User: The target is UPF0102 protein A2907_02815 from the Parcubacteria group.

Target sequence: MDNITTGKYGENLATEFLMKKGYRILERNFKKPWGELDIIAEHGSDIIFIEVKTQNKDNRFFIKPEENITPFKKKQLIKSAGGYLAFKRRLDNKWRIDVIAVELSVGGISDIRHIENAVTE

Starting nanobody, numbered sequentially along its chain like the target: QVQLVESGGGLVQAGGSLRLSCAASGFTFSNVILRWYRQAPGKEREWVAAIDGDTGSTYYADSVKGRFTISRDNAKNTVYLQMNSLKPEDTAVYYCNVLYFLNPNFVREYWGQGTQVTVSA

Structure prediction before any mutation:
Amino acid sequence: MDNITTGKYGENLATEFLMKKGYRILERNFKKPWGELDIIAEHGSDIIFIEVKTQNKDNRFFIKPEENITPFKKKQLIKSAGGYLAFKRRLDNKWRIDVIAVELSVGGISDIRHIENAVTE
Amino acid sequence: QVQLVESGGGLVQAGGSLRLSCAASGFTFSNVILRWYRQAPGKEREWVAAIDGDTGSTYYADSVKGRFTISRDNAKNTVYLQMNSLKPEDTAVYYCNVLYFLNPNFVREYWGQGTQVTVSA
């Protein structure tokens, strides 16, 4: 499975996982020239922006997906989230950024982890 | 308090050039995305250009690529829009906009009052 297909599969799995947890999916793959967001959901009164990180666990150089969130990527996620909120006129809404880590193996899904409020600075 | 004041609009012949300025006060150009929007009579406001205050990366709507250039002068706290090869369809009120990140989880948006650009055939 190539990197593009793996990413899409992981995002679909994350979407299903969120729905089972009672999240309402508002949008997927929100793109603007200055930023993009994988999944945008609502849970209670909060808007939750989800970055999905997918990796094959059986890769020889495996590193847990959530461990690769750089300070640069964190800032880009904040800017993208802010852009969405401004676009939808929801800047006063409570919001957070979560990460869903999807680990895959030859036999299918190895693990799905939900890291709430993963970007705070 | 944040203020944005546009200037430099006016009447110009098709093929001509104008430079718009947006003088900003109440913030510096860190943790911001600086943007230009325009609104023609009877049309929805549309995005024109953006510059990331931290990285300096620039972005343009397809309708203005190659003709317009966004820039900034941090010492003067001013954003510019250089408009070349102007067309009658560029006629609009041009607005300066700032998406400002007060902290990682809190975002604000500010608008200027606008400046008229009229391009005659």
């Amino acid at each position: 499975m190539d990197n593009i297909t793996t990413g899409k599969y992981g995002e679909n799995l994350a979407t299903e996982f969120l729905m089972k947890k009672g999240y309402r999916i508002l949008e997927r793959n929100f793109k603007k020239p200055w930023g993009e967001l994988d999944i945008i959901a609502e849970h209670g009164s909060d808007i939750i922006f989800i970055e999905v990180k997918t990796q094959n666990k059986d890769n020889r150089f495996f590193i847990k997906p959530e461990e690769n969130i750089t300070p640069f990527k964190k800032k880009q996620l904040i800017k993208s989230a802010g852009g969405y909120l401004a676009f939808k006129r929801r800047l006063d809404n409570k919001w957070r950024i979560d990460v869903i880590a999807v680990e895959l193996s030859v036999g299918g899904i190895s693990d799905i982890r939900h890291i709430e409020n993963a970007v705070t600075e | 308090q944040v203020q944005l004041v546009e200037s430099g609009g006016g009447l110009v012949q098709a093929g001509g050039s104008l430079r718009l300025s947006c003088a900003a006060s109440g913030f510096t150009f860190s943790n911001v995305i600086l943007r230009w929007y325009r609104q023609a009579p009877g049309k929805e406001r549309e995005w024109v250009a953006a510059i990331d205050g931290d990285t300096g990366s620039t972005y343009y709507a397809d309708s203005v690529k190659g003709r317009f250039t966004i820039s900034r002068d941090n010492a003067k706290n001013t954003v510019y829009l250089q408009m070349n090869s102007l067309k009658p369809e560029d006629t609009a009120v041009y607005y300066c906009n700032v998406l400002y990140f007060l902290n990682p989880n809190f975002v604000r948006e500010y608008w200027g009052q606008g400046t008229q650009v009229t391009v005659s055939a």

Reply: Every structure and every effect on binding described here comes from computation, not from measurement.

User: How does the nanobody fare with F101H and R108T in CDR3?

Reply: The calculation strongly disfavors the pair. Binder F101 rests against I78 and K79 on a target helix, while R108 only grazes target L91. The variant has no reliable pose. Putting polar histidine on a largely nonpolar patch is the likelier problem, though the substitutions are not tested separately. The starting sequence remains the working design.

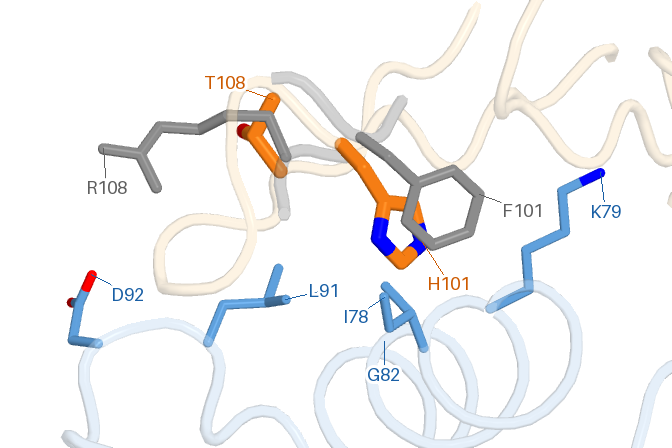
F101H and R108T near target I78, K79 and L91, with old side chains gray, new ones orange and target residues blue. These views use one predicted model apiece and draw its polar contacts as dashes; a bond that most other predictions lack is treated as absent in the text.

User: What about D54W in CDR2 with N105S in CDR3?

Reply: This variant is predicted to bind far worse and is set aside. Binder D54 forms a salt bridge with target K75, which bulky, uncharged tryptophan cannot replace. N105 has only a faint contact with target T120. The lost charge may matter, but without a trustworthy model of the new complex, either substitution could be responsible.

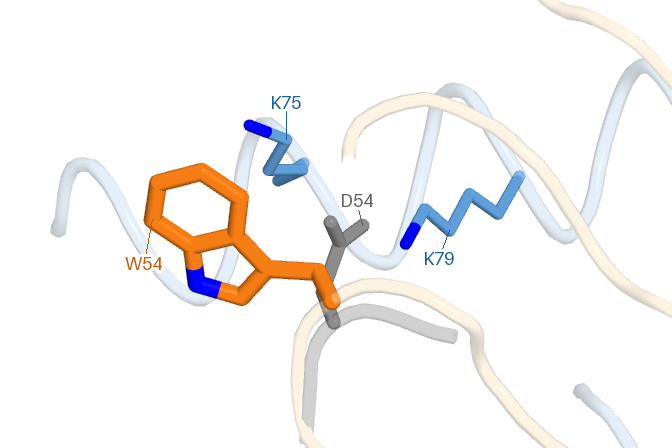
D54W beside target K75 and K79.

User: And D52E alone, in CDR2?

Reply: It is favored by the calculation and enters the working design. Binder D52 makes a salt bridge with target K79, and E52 keeps it. Glutamate carries the same charge on a longer side chain, which may meet the lysine more comfortably in this setting, but the contacts alone do not explain the gain.

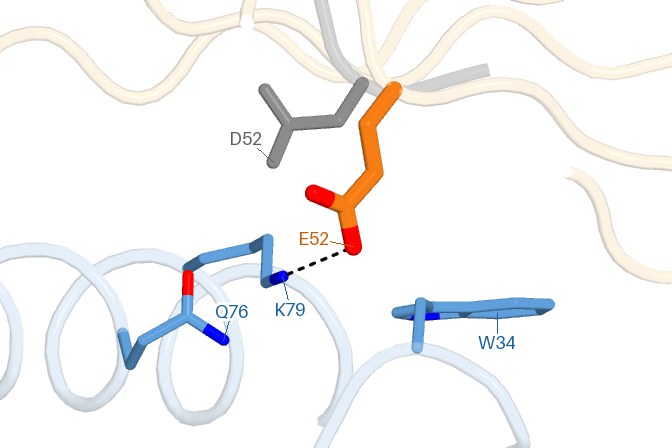
D52E with target W34, Q76 and K79.

User: What happens with I33T in CDR1?

Reply: Predicted binding is much worse, so I33 stays. In the working design this isoleucine lies against W34, on a target loop. Threonine is smaller and more polar, and the variant cannot be placed with confidence. That suggests the nonpolar contact matters in the design as it currently stands.

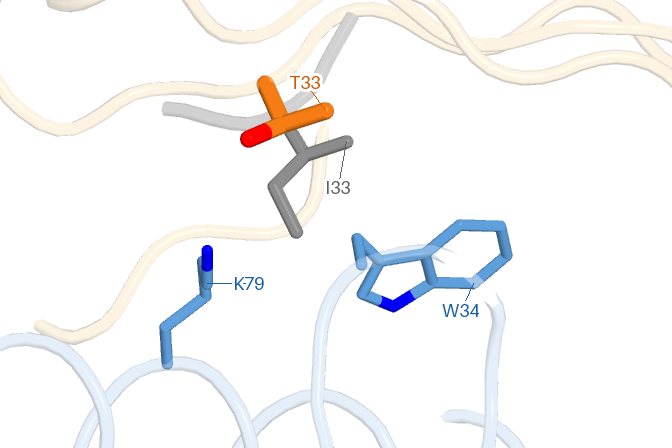
I33T near target W34 and K79, with the variant laid onto the earlier design's pose.

User: Suppose the step is R35W in CDR1 with E109Y in CDR3?

Reply: The calculation disfavors it, and neither substitution is kept. Binder R35 leans on target W34, whereas W35 meets G83 instead. Y109 settles against target A86 and L91, which E109 hardly reached, and binder Y37 gains target F87. However, binder A50 loses W34, and binder R45 comes close to the similarly positive target R89. Reduced contact with W34 and charge repulsion plausibly outweigh the added packing.

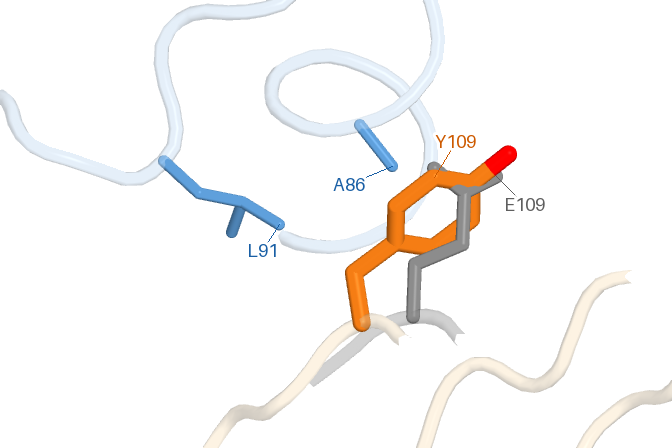
E109Y beside target A86 and L91.

User: How about A50M in CDR2 and F101Q in CDR3?

Reply: Together they are predicted to bind much worse, and both are dropped. Binder A50 sits against target W34, while F101 covers K75, I78 and K79. No dependable pose emerges for the variant. Methionine might crowd the tryptophan, and glutamine gives up the ring that lies along the helix, so there are two possible causes.

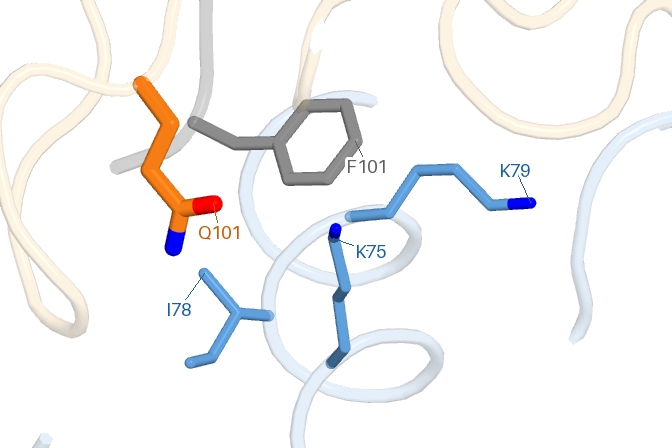
F101Q near target K75, I78 and K79, with the variant laid onto the earlier design's pose.

User: What do P104V and V107T, both in CDR3, do?

Reply: They are disfavored by the calculation, leaving the working design unchanged. Binder P104 touches target I78, W95, V119, T120 and E121, but V104 retains only W95. V107 fits against target G82, L91 and W95, whereas T107 merely brushes these and I78. Both positions lose packing, and removing proline may also loosen the loop's shape.

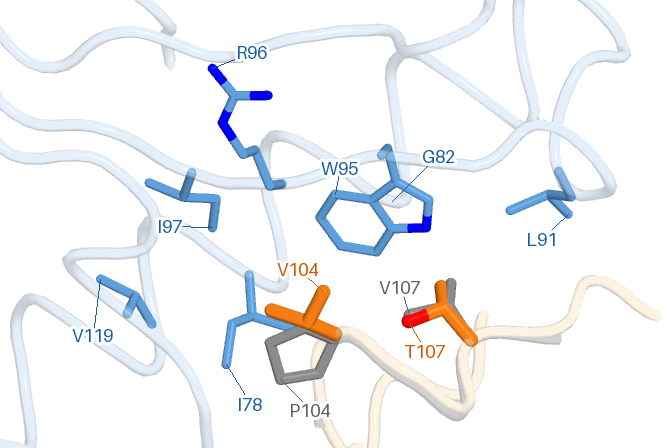
P104V and V107T among target residues including I78, G82, L91, W95 and V119.

User: And I33Y in CDR1 with Y59M in CDR2?

Reply: The predicted binding is far worse, so neither carries forward. Binder I33 contacts target W34, and Y59 lies against both P33 and W34. The variant yields no convincing pose. Aromatic rings pack well on proline and tryptophan, so flexible methionine may be a poor replacement, while tyrosine may be too large for binder position 33.

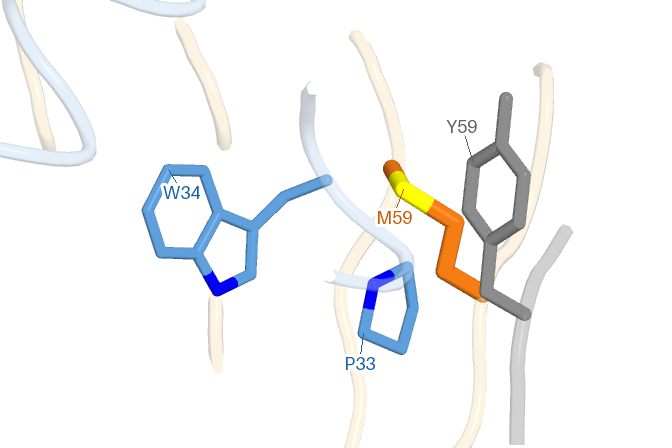
Y59M beside target P33 and W34.

User: What if Y59N is paired with V107F?

Reply: The calculation strongly disfavors this step, and it is discarded. Asparagine removes the binder's ring from target P33 and W34. Phenylalanine adds bulk where binder V107 already meets target G82, L91 and W95. Lost packing or crowding could each explain the result, and the new pose is too uncertain to distinguish them.

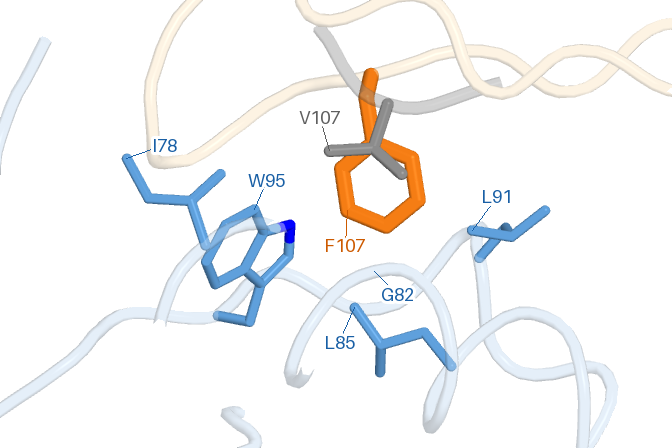
V107F near target I78, G82, L85, L91 and W95.

User: How does N31R in CDR1 do by itself?

Reply: It is predicted to bind far worse, and N31 is retained. Binder N31 hydrogen-bonds to target K75, while the arginine variant has no reliable placement. A long, positive side chain beside that lysine would be expected to repel it, which may matter more than losing the hydrogen bond.

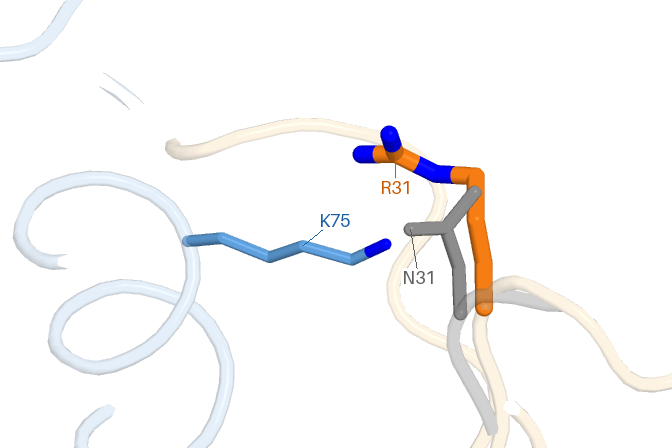
N31R near target K75, with the variant laid onto the earlier design's pose.

User: What about Y100R with V107A in CDR3?

Reply: This pair is favored by the calculation, and both join E52 in the working design. Neither tyrosine nor arginine at binder position 100 holds a steady target contact. A107 only skims target L91 and W95, where valine packed against them and G82.

Elsewhere, binder E52 gains packing with target K79, L99 with L91, and F101 with G82. Binder N31 loses its hydrogen bond to K75, and I33 and A50 leave W34. The smaller alanine may let CDR3 settle differently on the helix, but an indirect effect of R100 is also possible.

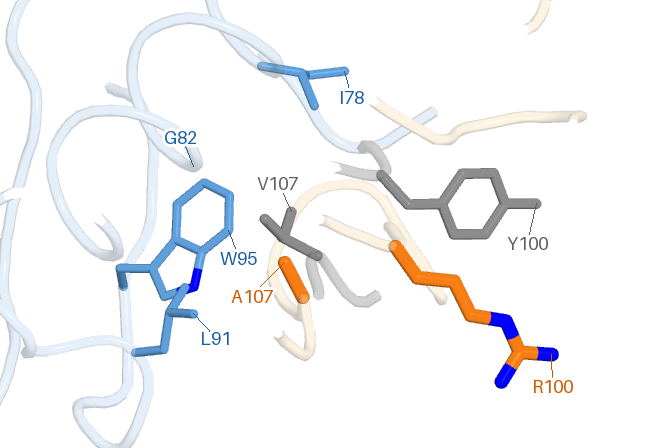
V107A and Y100R, shown with target I78, G82, L91 and W95.

User: What is the effect of E52D together with F101L?

Reply: Binding is predicted to be much worse, so the working design stands. Binder D52 keeps both the packing and the salt bridge that E52 made with target K79. L101, however, touches only K79, where phenylalanine also covered I78 and G82. New contacts from binder D54 to K79, P104 to V119 and E109 to L91 apparently do not compensate. The reduced coverage of the helix makes F101L the likelier cause.

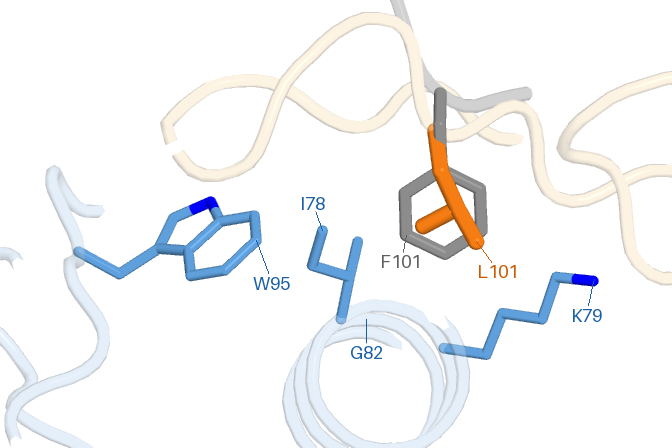
F101L with target I78, K79, G82 and W95.

User: And Y59G with A107F?

Reply: The calculation disfavors them heavily, and both are left behind. Glycine strips away the binder side chain that rests on target P33 and W34. Phenylalanine puts a large ring where A107 lightly touches target L91 and W95. There is no credible new pose, and because F107 again accompanies the loss of Y59, their effects remain entangled.

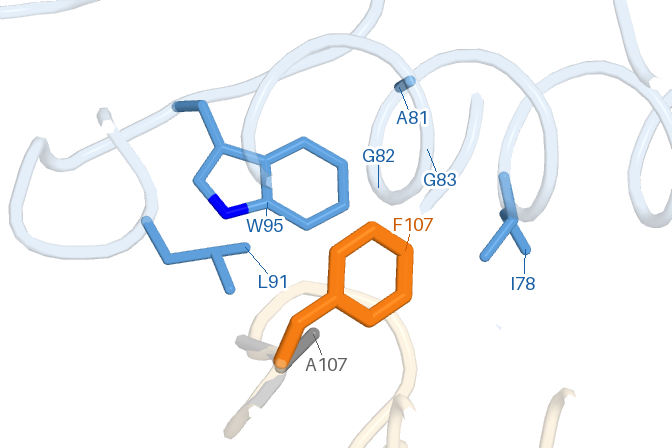
A107F near target I78, G82, L91 and W95, with the variant laid onto the earlier design's pose.

User: How do I33L and N105Q fare?

Reply: They are predicted to bind far worse and are not adopted. Binder I33 now contacts target K79, and N105 hydrogen-bonds with the backbone of W95 on a target strand. The variant cannot be positioned reliably. Backbone hydrogen bonds need precise geometry, which the longer glutamine might upset, although leucine's different branching could also contribute.

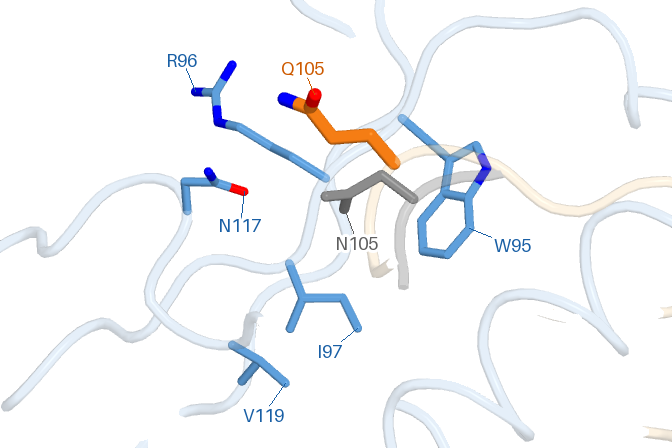
N105Q near target W95, R96, I97, N117 and V119.

User: What about F101L with R108L?

Reply: This step is strongly disfavored by the calculation, so nothing changes. Binder F101 spans target I78, K79 and G82, while R108 scarcely reaches L91. The variant's pose is uncertain. Leucine at 101 has now accompanied a large drop with two different partners, suggesting that nonpolar character alone cannot replace the flat ring.

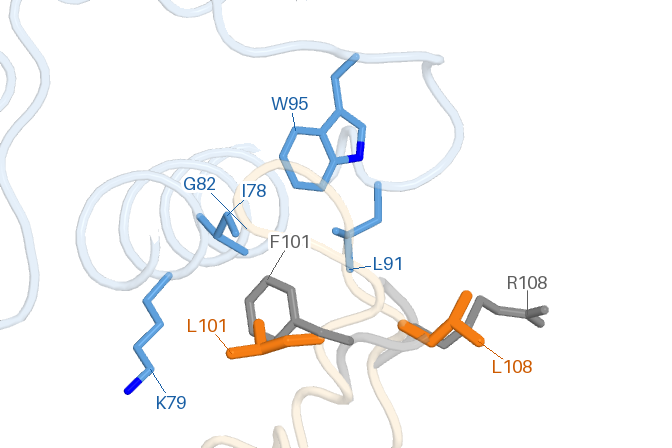
F101L and R108L near target I78, K79, G82, L91 and W95, with the variant laid onto the earlier design's pose.

User: What happens when I33T and E52D come together?

Reply: The pair is predicted to bind better, and both enter the working design. Binder T33 only grazes target K79, where isoleucine packed against it. D52 preserves the packing and salt bridge with K79, and binder D54 gains a salt bridge to the same lysine. That second bridge also appeared with the earlier E52D, so the shorter acid may let both aspartates engage it.

I33T alone was strongly disfavored when I33 touched W34. That contact had already gone before this step, which may be why threonine is now tolerated. Neither substitution can be credited separately.

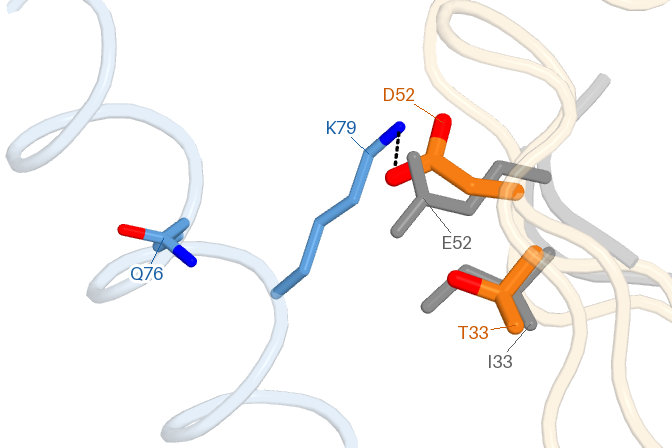
E52D and I33T, shown with target Q76 and K79.

User: And R35Y with F101W?

Reply: The calculation strongly disfavors the combination, and it is not kept. Binder R35 lightly contacts target G83 and A86, and F101 covers I78, K79 and G82. The variant adopts a different pose, with Y35 against target K20 and W101 against F17 and K21. The new rings may not fit the original site, though either could drive the move.

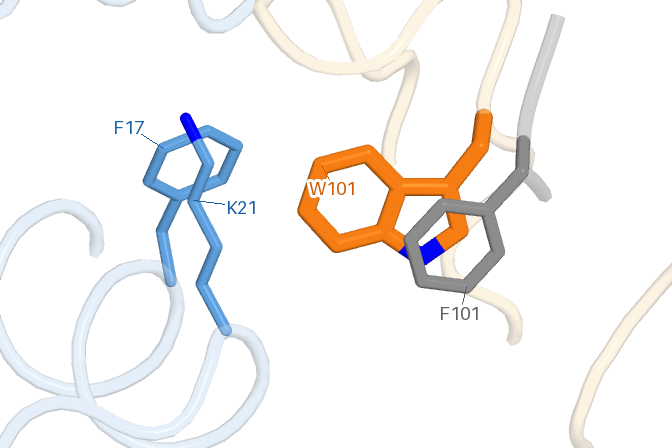
F101W near target F17 and K21, with the old binder laid onto the new pose.

User: Which design comes out best overall?

Reply: The one carrying I33T, Y100R and V107A, with position 52 back at its original aspartate. It is predicted to bind far better than the start, and its modelled interface is moderately confident.

Its sequence is: QVQLVESGGGLVQAGGSLRLSCAASGFTFSNVTLRWYRQAPGKEREWVAAIDGDTGSTYYADSVKGRFTISRDNAKNTVYLQMNSLKPEDTAVYYCNVLRFLNPNFAREYWGQGTQVTVSA

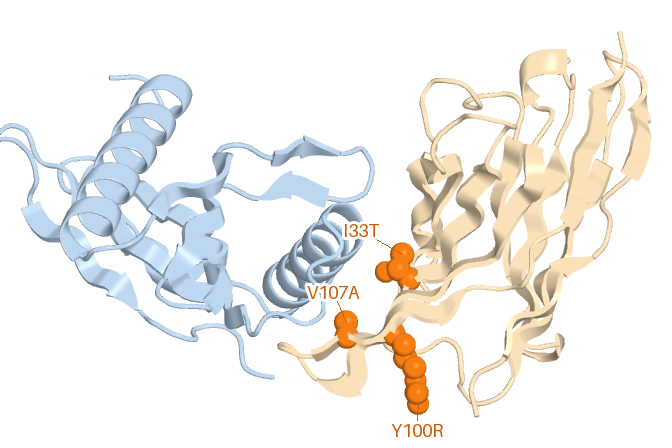
The whole final complex, with the target pale blue, the binder pale orange and side chains that differ from the start as orange spheres.

User: So what does this target want from a binder?

Reply: The predictions favor nonpolar coverage of the target helix, with negative charge beside its lysine. Binder F101 covers target I78, K79 and G82, and L99 covers G82, A86 and L91. Every variant replacing F101 is strongly disfavored, though each includes a second substitution. Binder D52 and D54 pair with target K79, and the preferred length of the acid at 52 appears to depend on its surroundings.

On one side, the aromatic binder residues W47 and Y59 rest on target P33 and W34. On the other, P104 fits against target I78, T120 and E121, while its backbone and the short polar N105 make hydrogen bonds to target W95. Small alanine appears to suit binder position 107.

The predictions argue against positive charge near target K75, and, less directly, against removing the ring at binder 59, the acid at 54 or the proline at 104, or adding bulky rings at 35 or 107. Position 33 has no fixed preference, since threonine appears in both a disfavored and a favored design.